Minibinder variants against a guanylate cyclase domain-containing protein

The target was a guanylate cyclase domain-containing protein from Flavobacteriaceae.

Target sequence: MNDISKIVELVEDYLLGDNSFPVRIREKREIKQDEFEILKKGIEKLCDYYKEEDFIPKRIALCFVDISNFFFVPNLSYSESEIERFEDYGIALSELGNKLFSKQSIR

Starting binder sequence: SVALQREAQELLRYVSSLGVPDSYNLVVSQFGKFDANFKQEAGDILARRDLSGAEKAAAVADADKKYFNSKIRFAKKIIARIKNQ

The two are predicted to dock like this:
């Protein structure tokens, strides 16, 4: 139970709030690949924990509202490789969000 | 930008043809967000008092091109992910 609560906090820290990836992208702050992998693994653990549940906490759902759009920043001055990296992050998170909410079309 | 618009529309149709509704819905949703982002940026450009009419037209055209390129790149990435499973 504490392990799930800590995973939720980790996901919230990376996706919402002042040090989240969306904020870092707009402030030109560093996002390391290993930080993103930690986030992905955290979301995957949430997927496993909630896979048999009919409900998911609203605080988790809030993390995924418009998530892909926050990672597309064509009006910011980034290299093409960084833009593509952020796009890949947004898409991966959107797919994990679909898995977490158990949408039928994901199957 | 007519060519870029046509390419984005063709890619959306192709994504639809691949038979993965969640992926299609994701592309449709993100295209709508890109359209909204463009409209906001274009409105901000047109409201600037420090730009000539010609400068405004060029900036709006650049923004239009950037958002269509964003649509195209997004759709292509989704297509690639569908094909890699």
């Amino acid at each position: 139970m504490n392990d799930i609560s800590k995973i939720v906090e980790l996901v919230e820290d990376y996706l919402l709030g002042d040090n989240s990836f969306p904020v870092r992208i707009r402030e030109k702050r560093e996002i390391k690949q290993d930080e993103f992998e930690i986030l992905k693994k955290g979301i995957e653990k949430l997927c496993d924990y909630y896979k048999e549940e009919d409900f998911i906490p609203k605080r988790i759902a809030l993390c995924f509202v418009d998530i892909s759009n926050f990672f597309f920043v064509p009006n910011l001055s980034y290299s093409e490789s960084e833009i593509e990296r952020f796009e890949d992050y947004g898409i991966a998170l959107s797919e994990l969000g679909n898995k977490l909410f158990s949408k039928q079309s994901i199957r | 930008s007519v060519a870029l618009q046509r390419e984005a529309q063709e890619l959306l149709r192709y994504v639809s043809s691949l038979g993965v509704p969640d992926s299609y819905n994701l592309v449709v949703s993100q295209f709508g967000k890109f359209d909204a982002n463009f409209k906001q940026e274009a409105g901000d450009i047109l409201a600037r008092r420090d730009l000539s009419g010609a400068e405004k037209a060029a900036a709006v055209a650049d923004a239009d091109k950037k958002y269509f390129n964003s649509k195209i790149r997004f759709a292509k990435k989704i297509i690639a992910r569908i094909k890699n499973q």

None of these binders was made or tested, so every structure and binding effect here is a prediction.

Round one applied Phe34Tyr + Lys77Val to the starting binder, our first running best. Phe34, on the binder's second helix, had rested against the target's Phe72. Lys77, on its third helix, had lain along the target's Glu87 and Ile91 and formed a salt bridge with Asp88. Grafting the pair onto the running best was predicted to loosen its grip greatly, and the variant could not be placed reliably on the target. Losing a positive charge beside two acidic residues may have been costly, but the new hydroxyl at position 34 could also have contributed.

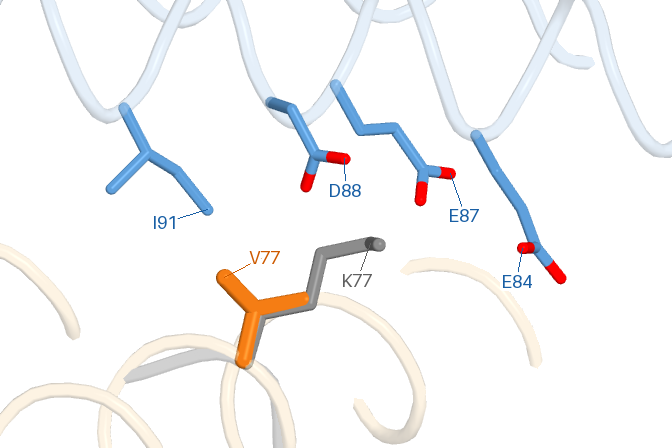
Lys77Val is overlaid on the earlier pose near the target's Glu87, Asp88 and Ile91, with the old side chain gray, the new one orange and target residues blue. In every panel, a dashed line is a polar contact in that particular model; the discussion ignores those that don't recur across predictions.

Round two tried Arg73Met + Phe74Trp on the third helix. Arg73 had formed salt bridges with the target's Glu80 and Glu87 and touched Glu84, while the binder's Phe74 had met the target's Phe72 and Ile91. The variant's predicted affinity sank far below the running best. No dependable bound arrangement emerged. Lost charge pairing and an oversized ring were both plausible causes.

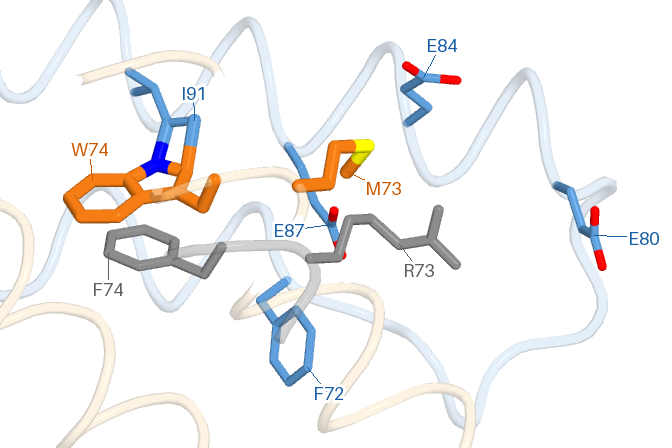
Arg73Met + Phe74Trp is shown with the target's Phe72, Glu80, Glu84, Glu87 and Ile91.

Round three was Ile78Tyr, at a third-helix residue that had touched the target's Ile91. In our computational screen, this mutation was predicted to weaken binding. The binder's placement became uncertain, perhaps because a long aromatic side chain fitted poorly where a compact aliphatic one had been.

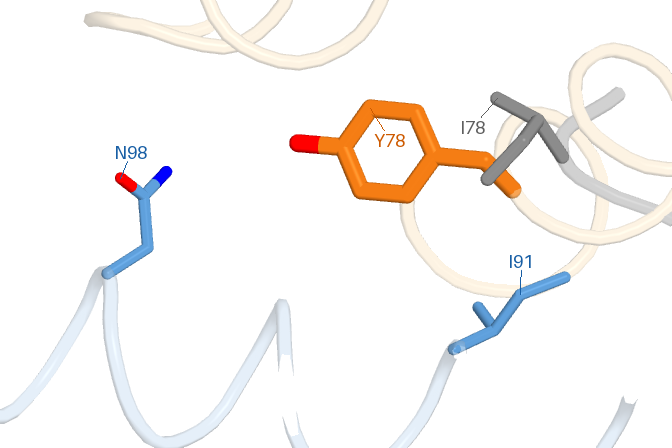
Ile78Tyr is shown beside the target's Ile91 and Asn98.

Round four brought Leu26Met + Lys33Val to the second helix. Leu26 had touched the target's Ser94, and Lys33 had paired with the target's Asp66 while leaning on Asn69. For this variant, the modelled interface bound far better. Met26 reached both Ser94 and Glu95 of the target, and Val33 met its Ser68. The binder's Gln30 also settled against Ser68, gaining a hydrogen bond to its backbone. Flexible methionine and compact valine may have let the helix seat more comfortably despite the lost salt bridge, though neither could be credited alone. Both were carried forward.

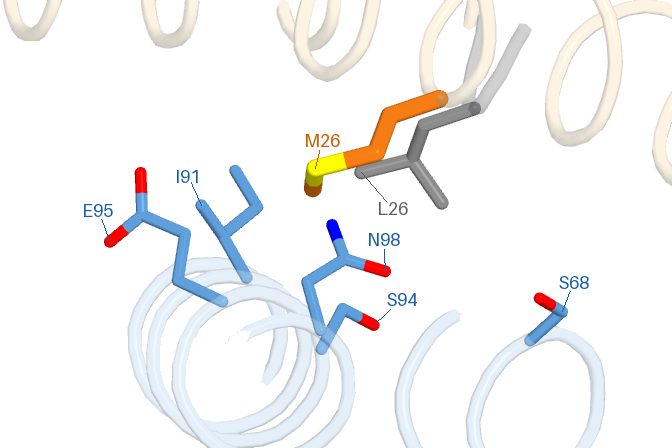
Leu26Met is shown with the target's Ile91, Ser94, Glu95 and Asn98.

Round five tried Asn37His, replacing a second-helix residue that had hydrogen-bonded to the target's Asn69. The call here was that predicted binding went down. His37 lay against the target's Phe72 and Pro74 without that hydrogen bond, and the binder's Gln30 lost its packing against the target's Ser68. In this setting, the ring's new contacts apparently did not repay those losses.

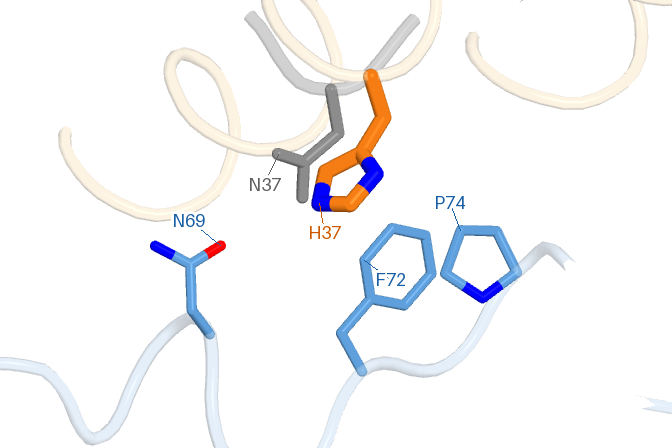
Asn37His is shown among the target's Asn69, Phe72 and Pro74.

Round six combined Lys66Gln + Arg81Tyr, far apart on the third helix. Lys66 had touched the target's Pro74, and Arg81 had lain across its Ile91 and Glu95, forming a salt bridge with the latter. Adding these mutations to the running best sharply loosened its computed grip, leaving no trustworthy complex to inspect. Tyrosine could not have kept the salt bridge, which offered one explanation, although the change at position 66 was not separated from it.

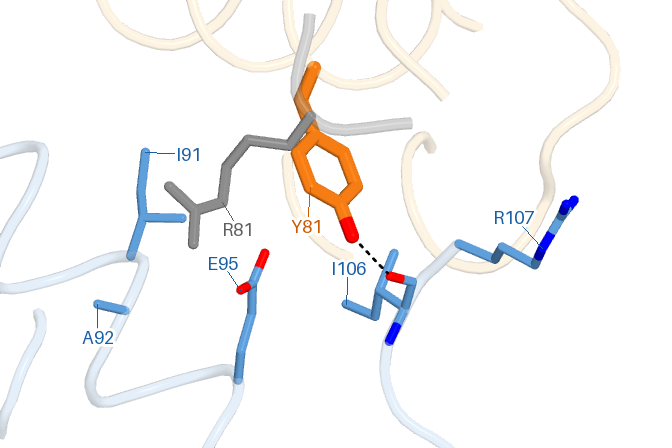
Arg81Tyr is shown near the target's Ile91, Ala92 and Glu95.

Round seven was Phe74Tyr, adding a hydroxyl to the binder ring that had contacted the target's Phe72 and Ile91. This variant's predicted affinity rose above the running best. Tyr74 kept the same two partners and showed no new hydrogen bond to the target, so the contacts did not explain the gain. The mutation joined Met26 and Val33 in the running best.

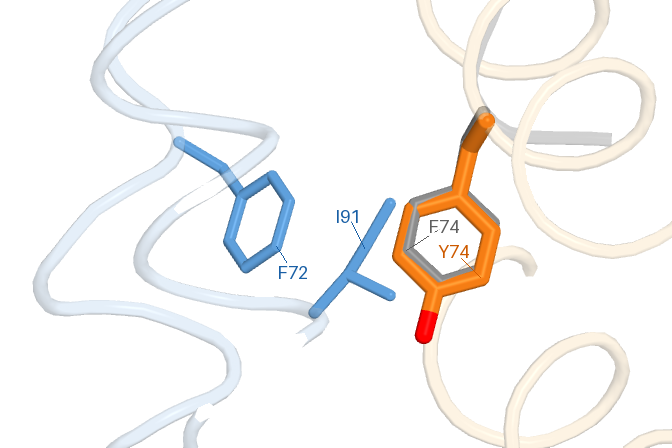
Phe74Tyr is shown with the target's Phe72 and Ile91.

Round eight reversed a charge on the second helix with Asp22Arg. The aspartate had touched the target's Asn98. Our screen predicted weaker binding. Arg22 kept that contact, reached the target's Ile106 and hydrogen-bonded to its Ser102, but the binder's Arg73 no longer lay closely against the target's Glu87. Extending one edge of the interface may have disturbed the fit elsewhere.

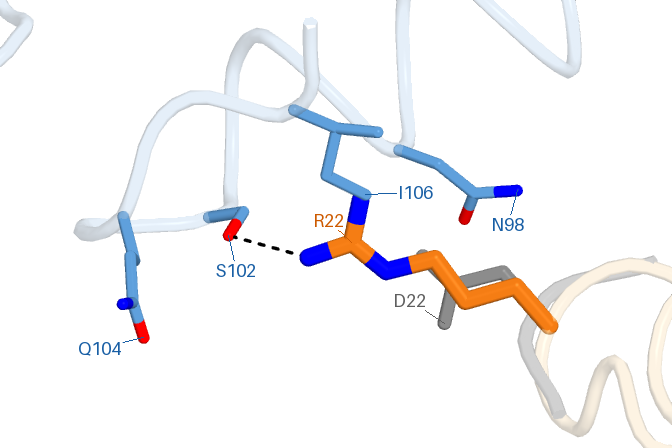
Asp22Arg is shown beside the target's Asn98, Ser102, Gln104 and Ile106.

Round nine tried Tyr74Ile, putting a branched aliphatic side chain where the ring had met the target's Phe72 and Ile91. For this variant, the interface was predicted to bind far worse. Ile74 touched the target's Phe72 and Glu87 but missed Ile91. The binder's Phe34 and Ser70 picked up the target's Pro74, while its Gln30 and Val33 lost contacts with the target's Ser68. That pattern suggested the binder had shifted without a ring to span the hydrophobic patch.

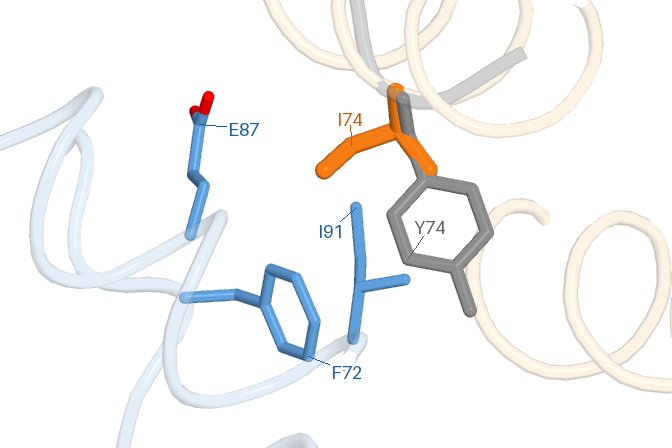
Tyr74Ile is shown with the target's Phe72, Glu87 and Ile91.

Round ten paired Lys66Asp + Tyr74Ser. Lys66 had rested on the target's Pro74, and Tyr74 on its Phe72 and Ile91. The computed call was that binding fell steeply, with no well-defined docking position. Serine probably left the hydrophobic patch uncovered, and aspartate added negative charge against an already acidic target. Either could have mattered.

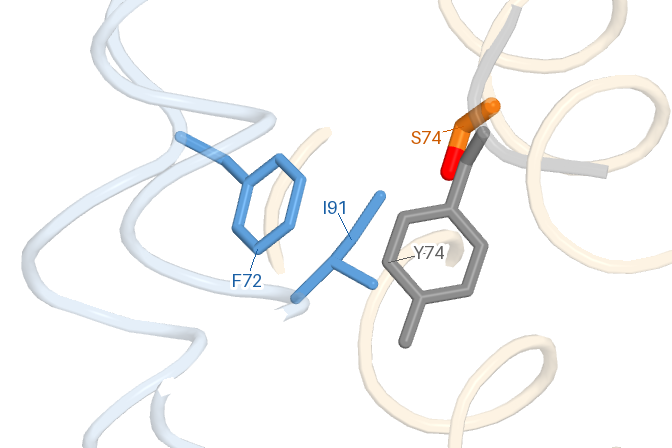
Tyr74Ser is shown next to the target's Phe72 and Ile91.

Round eleven was Arg73Tyr + Lys77Asn. In the running best, Arg73 had touched the target's Glu84 and paired with Glu87. Lys77 had formed salt bridges to the target's Glu87 and Asp88, hydrogen-bonded to the backbone of Glu84 and leaned on Ile91. Grafting in this pair was predicted to loosen the grip severely. The variant had no reliable placement, plausibly because two neutral side chains could not replace the positive charges facing that acidic cluster.

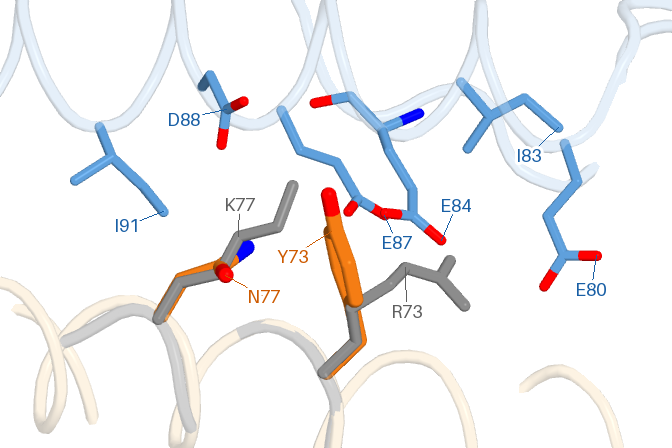
Arg73Tyr + Lys77Asn is overlaid on the earlier pose near the target's Glu84, Glu87, Asp88 and Ile91.

Round twelve tried Met26Tyr, where methionine had lain along the target's Ser94 and Glu95. The variant's expected affinity dropped far below the running best. Tyr26 instead met the target's Asn98 and hydrogen-bonded to it. Meanwhile the binder's Asp22, Arg73 and Ile78 lost their packing against the target's Asn98, Glu87 and Ile91, respectively. The rigid ring probably could not follow the surface as methionine had.

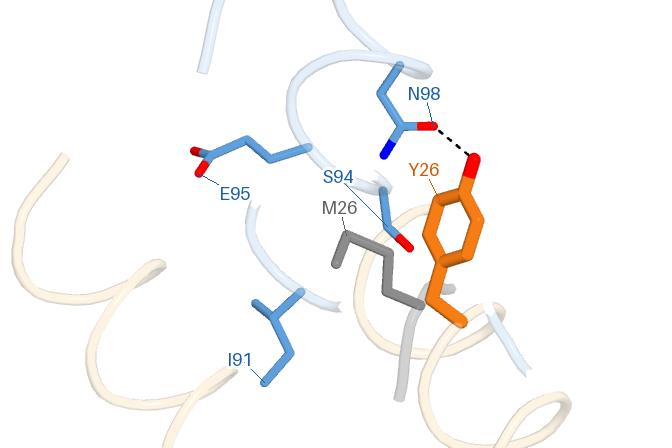
Met26Tyr is shown among the target's Ile91, Ser94, Glu95 and Asn98.

Round thirteen exchanged one positive residue for another with Arg81Lys. Arginine had touched the target's Ile91 and formed a salt bridge with Glu95. In our screen, the exchange was predicted to weaken binding. Lysine kept those contacts, though the distant binder residue Asp22 let go of the target's Asn98. The local contacts did not explain the decline, but arginine's longer reach and broader charged group may have suited the site better.

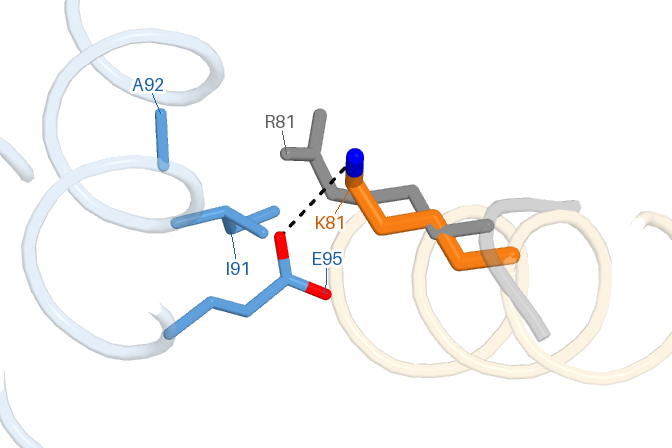
Arg81Lys is shown with the target's Ile91, Ala92 and Glu95.

Round fourteen was Phe34Ile, at the second-helix ring that had rested against the target's Phe72. For this variant, the computed interface bound better. Ile34 still touched Phe72, the binder's Val33 gained the target's Asn69 and Phe72, and Met26 reached the target's Ile91. The binder's Gln30 gave up its packing against the target's Ser68 and Phe72, along with its hydrogen bond to the Ser68 backbone. A smaller hydrophobic residue may have made room for its neighbours to approach. Ile34 was carried forward with Met26, Val33 and Tyr74.

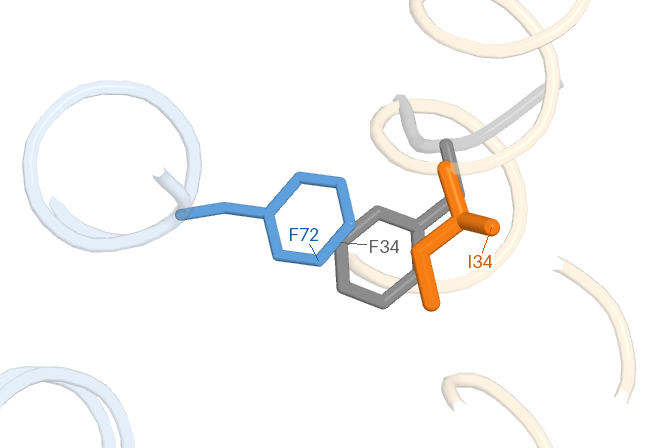
Phe34Ile is shown beside the target's Phe72.

Round fifteen tried Met26His, with methionine by then touching the target's Ile91, Ser94 and Glu95. The call was that predicted binding went far down. His26 kept Ser94 and hydrogen-bonded to the target's Asn98, but lost Ile91 and Glu95. Although the binder's Arg73 and Lys77 gained contact with the acidic cluster, its Asn37 left the target's Pro74, and its Glu41 and Tyr67 lost hydrogen bonds to the target's Asn75. As with tyrosine, a ring bonded to Asn98 seemed a poor substitute for a flexible nonpolar chain.

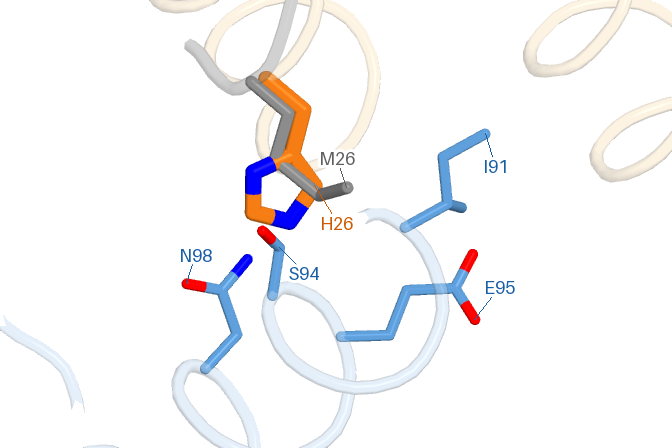
Met26His is shown with the target's Ile91, Ser94, Glu95 and Asn98.

Round sixteen was Ile78Val, trimming one carbon from a side chain that had touched the target's Ile91. Grafting it onto the running best left the predicted grip about the same. Val78 made no consistent contact with the target, and the binder's Asn37 slipped away from the target's Pro74. Taken with the earlier tyrosine, this suggested that position 78 tolerated shrinking better than added bulk. Isoleucine stayed.

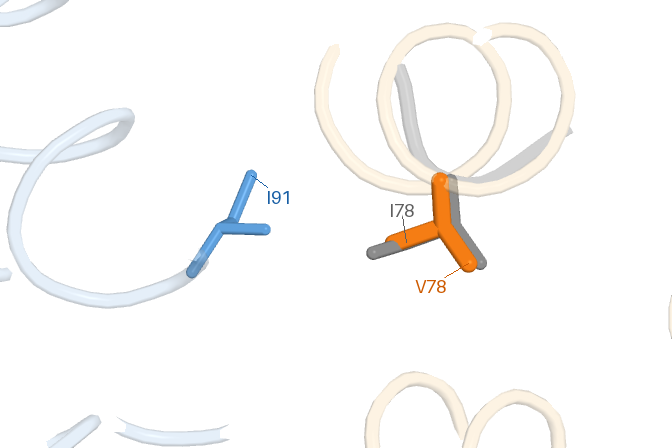
Ile78Val is shown near the target's Ile91.

Round seventeen returned to Asn37His, now in a binder whose Asn37 had been resting against the target's Phe72 and Pro74. The variant's predicted affinity stayed roughly level with the running best. His37 kept both contacts and added a hydrogen bond to the target's Asn69. In round five the same mutation had cost a bond to Asn69, whereas here there was none to lose, which may explain the different outcome. Asparagine was retained.

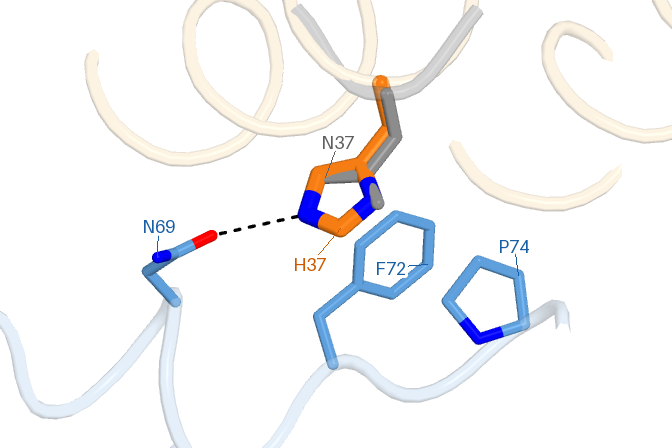
Asn37His is shown with the target's Asn69, Phe72 and Pro74.

Round eighteen tried Lys76Arg, at a third-helix position with no persistent target contact. Our screen predicted essentially unchanged binding. Arginine did not engage the target either, so the swap presumably just preserved a charge outside the interface. It was not carried forward.

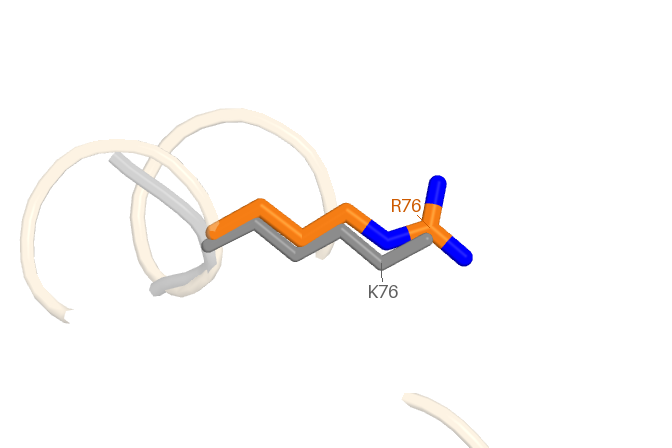
Lys76Arg is shown with no target residue near enough to draw.

Round nineteen combined Ile34Leu + Arg81Glu. Ile34 had touched the target's Phe72, and Arg81 had lain on its Ile91 while pairing with Glu95. For this variant, the modelled interface bound far worse, and no convincing complex emerged. Repulsion between the new glutamate and the target's Glu95 was a likely contributor, though leucine's different shape was never examined alone.

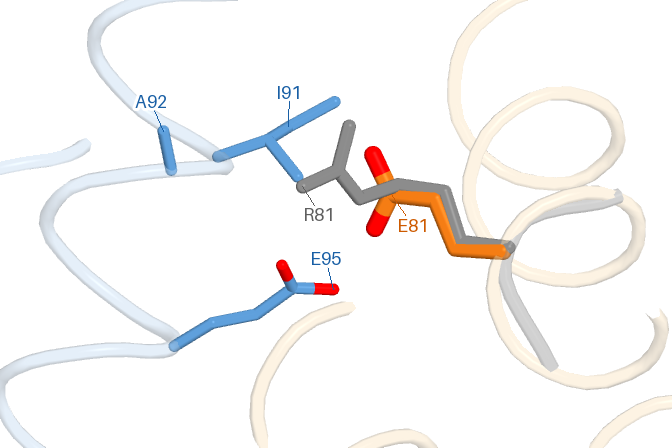
Arg81Glu is overlaid on the earlier pose beside the target's Ile91, Ala92 and Glu95.

The best design overall was therefore the one from round fourteen, carrying Leu26Met + Lys33Val + Phe34Ile + Phe74Tyr. It was predicted to bind far better than the start, and its interface was modelled with confidence.

Final binder sequence: SVALQREAQELLRYVSSLGVPDSYNMVVSQFGVIDANFKQEAGDILARRDLSGAEKAAAVADADKKYFNSKIRYAKKIIARIKNQ

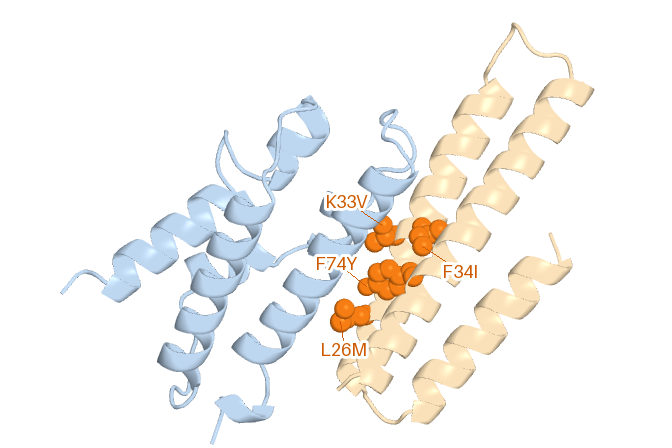
The whole final complex is shown with the target pale blue, the binder pale orange and the side chains that differ from the start as orange spheres.

So what did this target want from a binder? The predictions favored two helices covering a hydrophobic patch formed by the target's Phe72 and Ile91. Binder position 74 did best with a single aromatic ring, tyrosine ahead of phenylalanine. Isoleucine there was much worse, as were the pairs containing tryptophan or serine. Position 34 preferred isoleucine to phenylalanine beside the target's Phe72. Flexible methionine at 26, introduced together with small valine at 33, was also favored, while tyrosine and histidine at 26 fared badly despite their new hydrogen bonds.

Beside that patch, the predictions favored long, positive side chains along the binder's third helix. Arg73 and Lys77 faced the target's Glu84, Glu87 and Asp88, and Arg81 faced its Glu95, where even lysine fell short. Every variant that removed or reversed one of these charges was predicted to bind far worse, although each carried two mutations. Binder position 78 accepted isoleucine or valine but not tyrosine, position 76 took either lysine or arginine, and histidine at 37 was at best neutral. At the rim, the final binder's Glu41, Lys66 and Tyr67 hydrogen-bonded to the target's Asn75, though their individual worth was not isolated. Above all, the predictions argued against giving up the central packing and charge pairing, or trading them for extra contacts at the edge, as arginine at 22 appeared to do.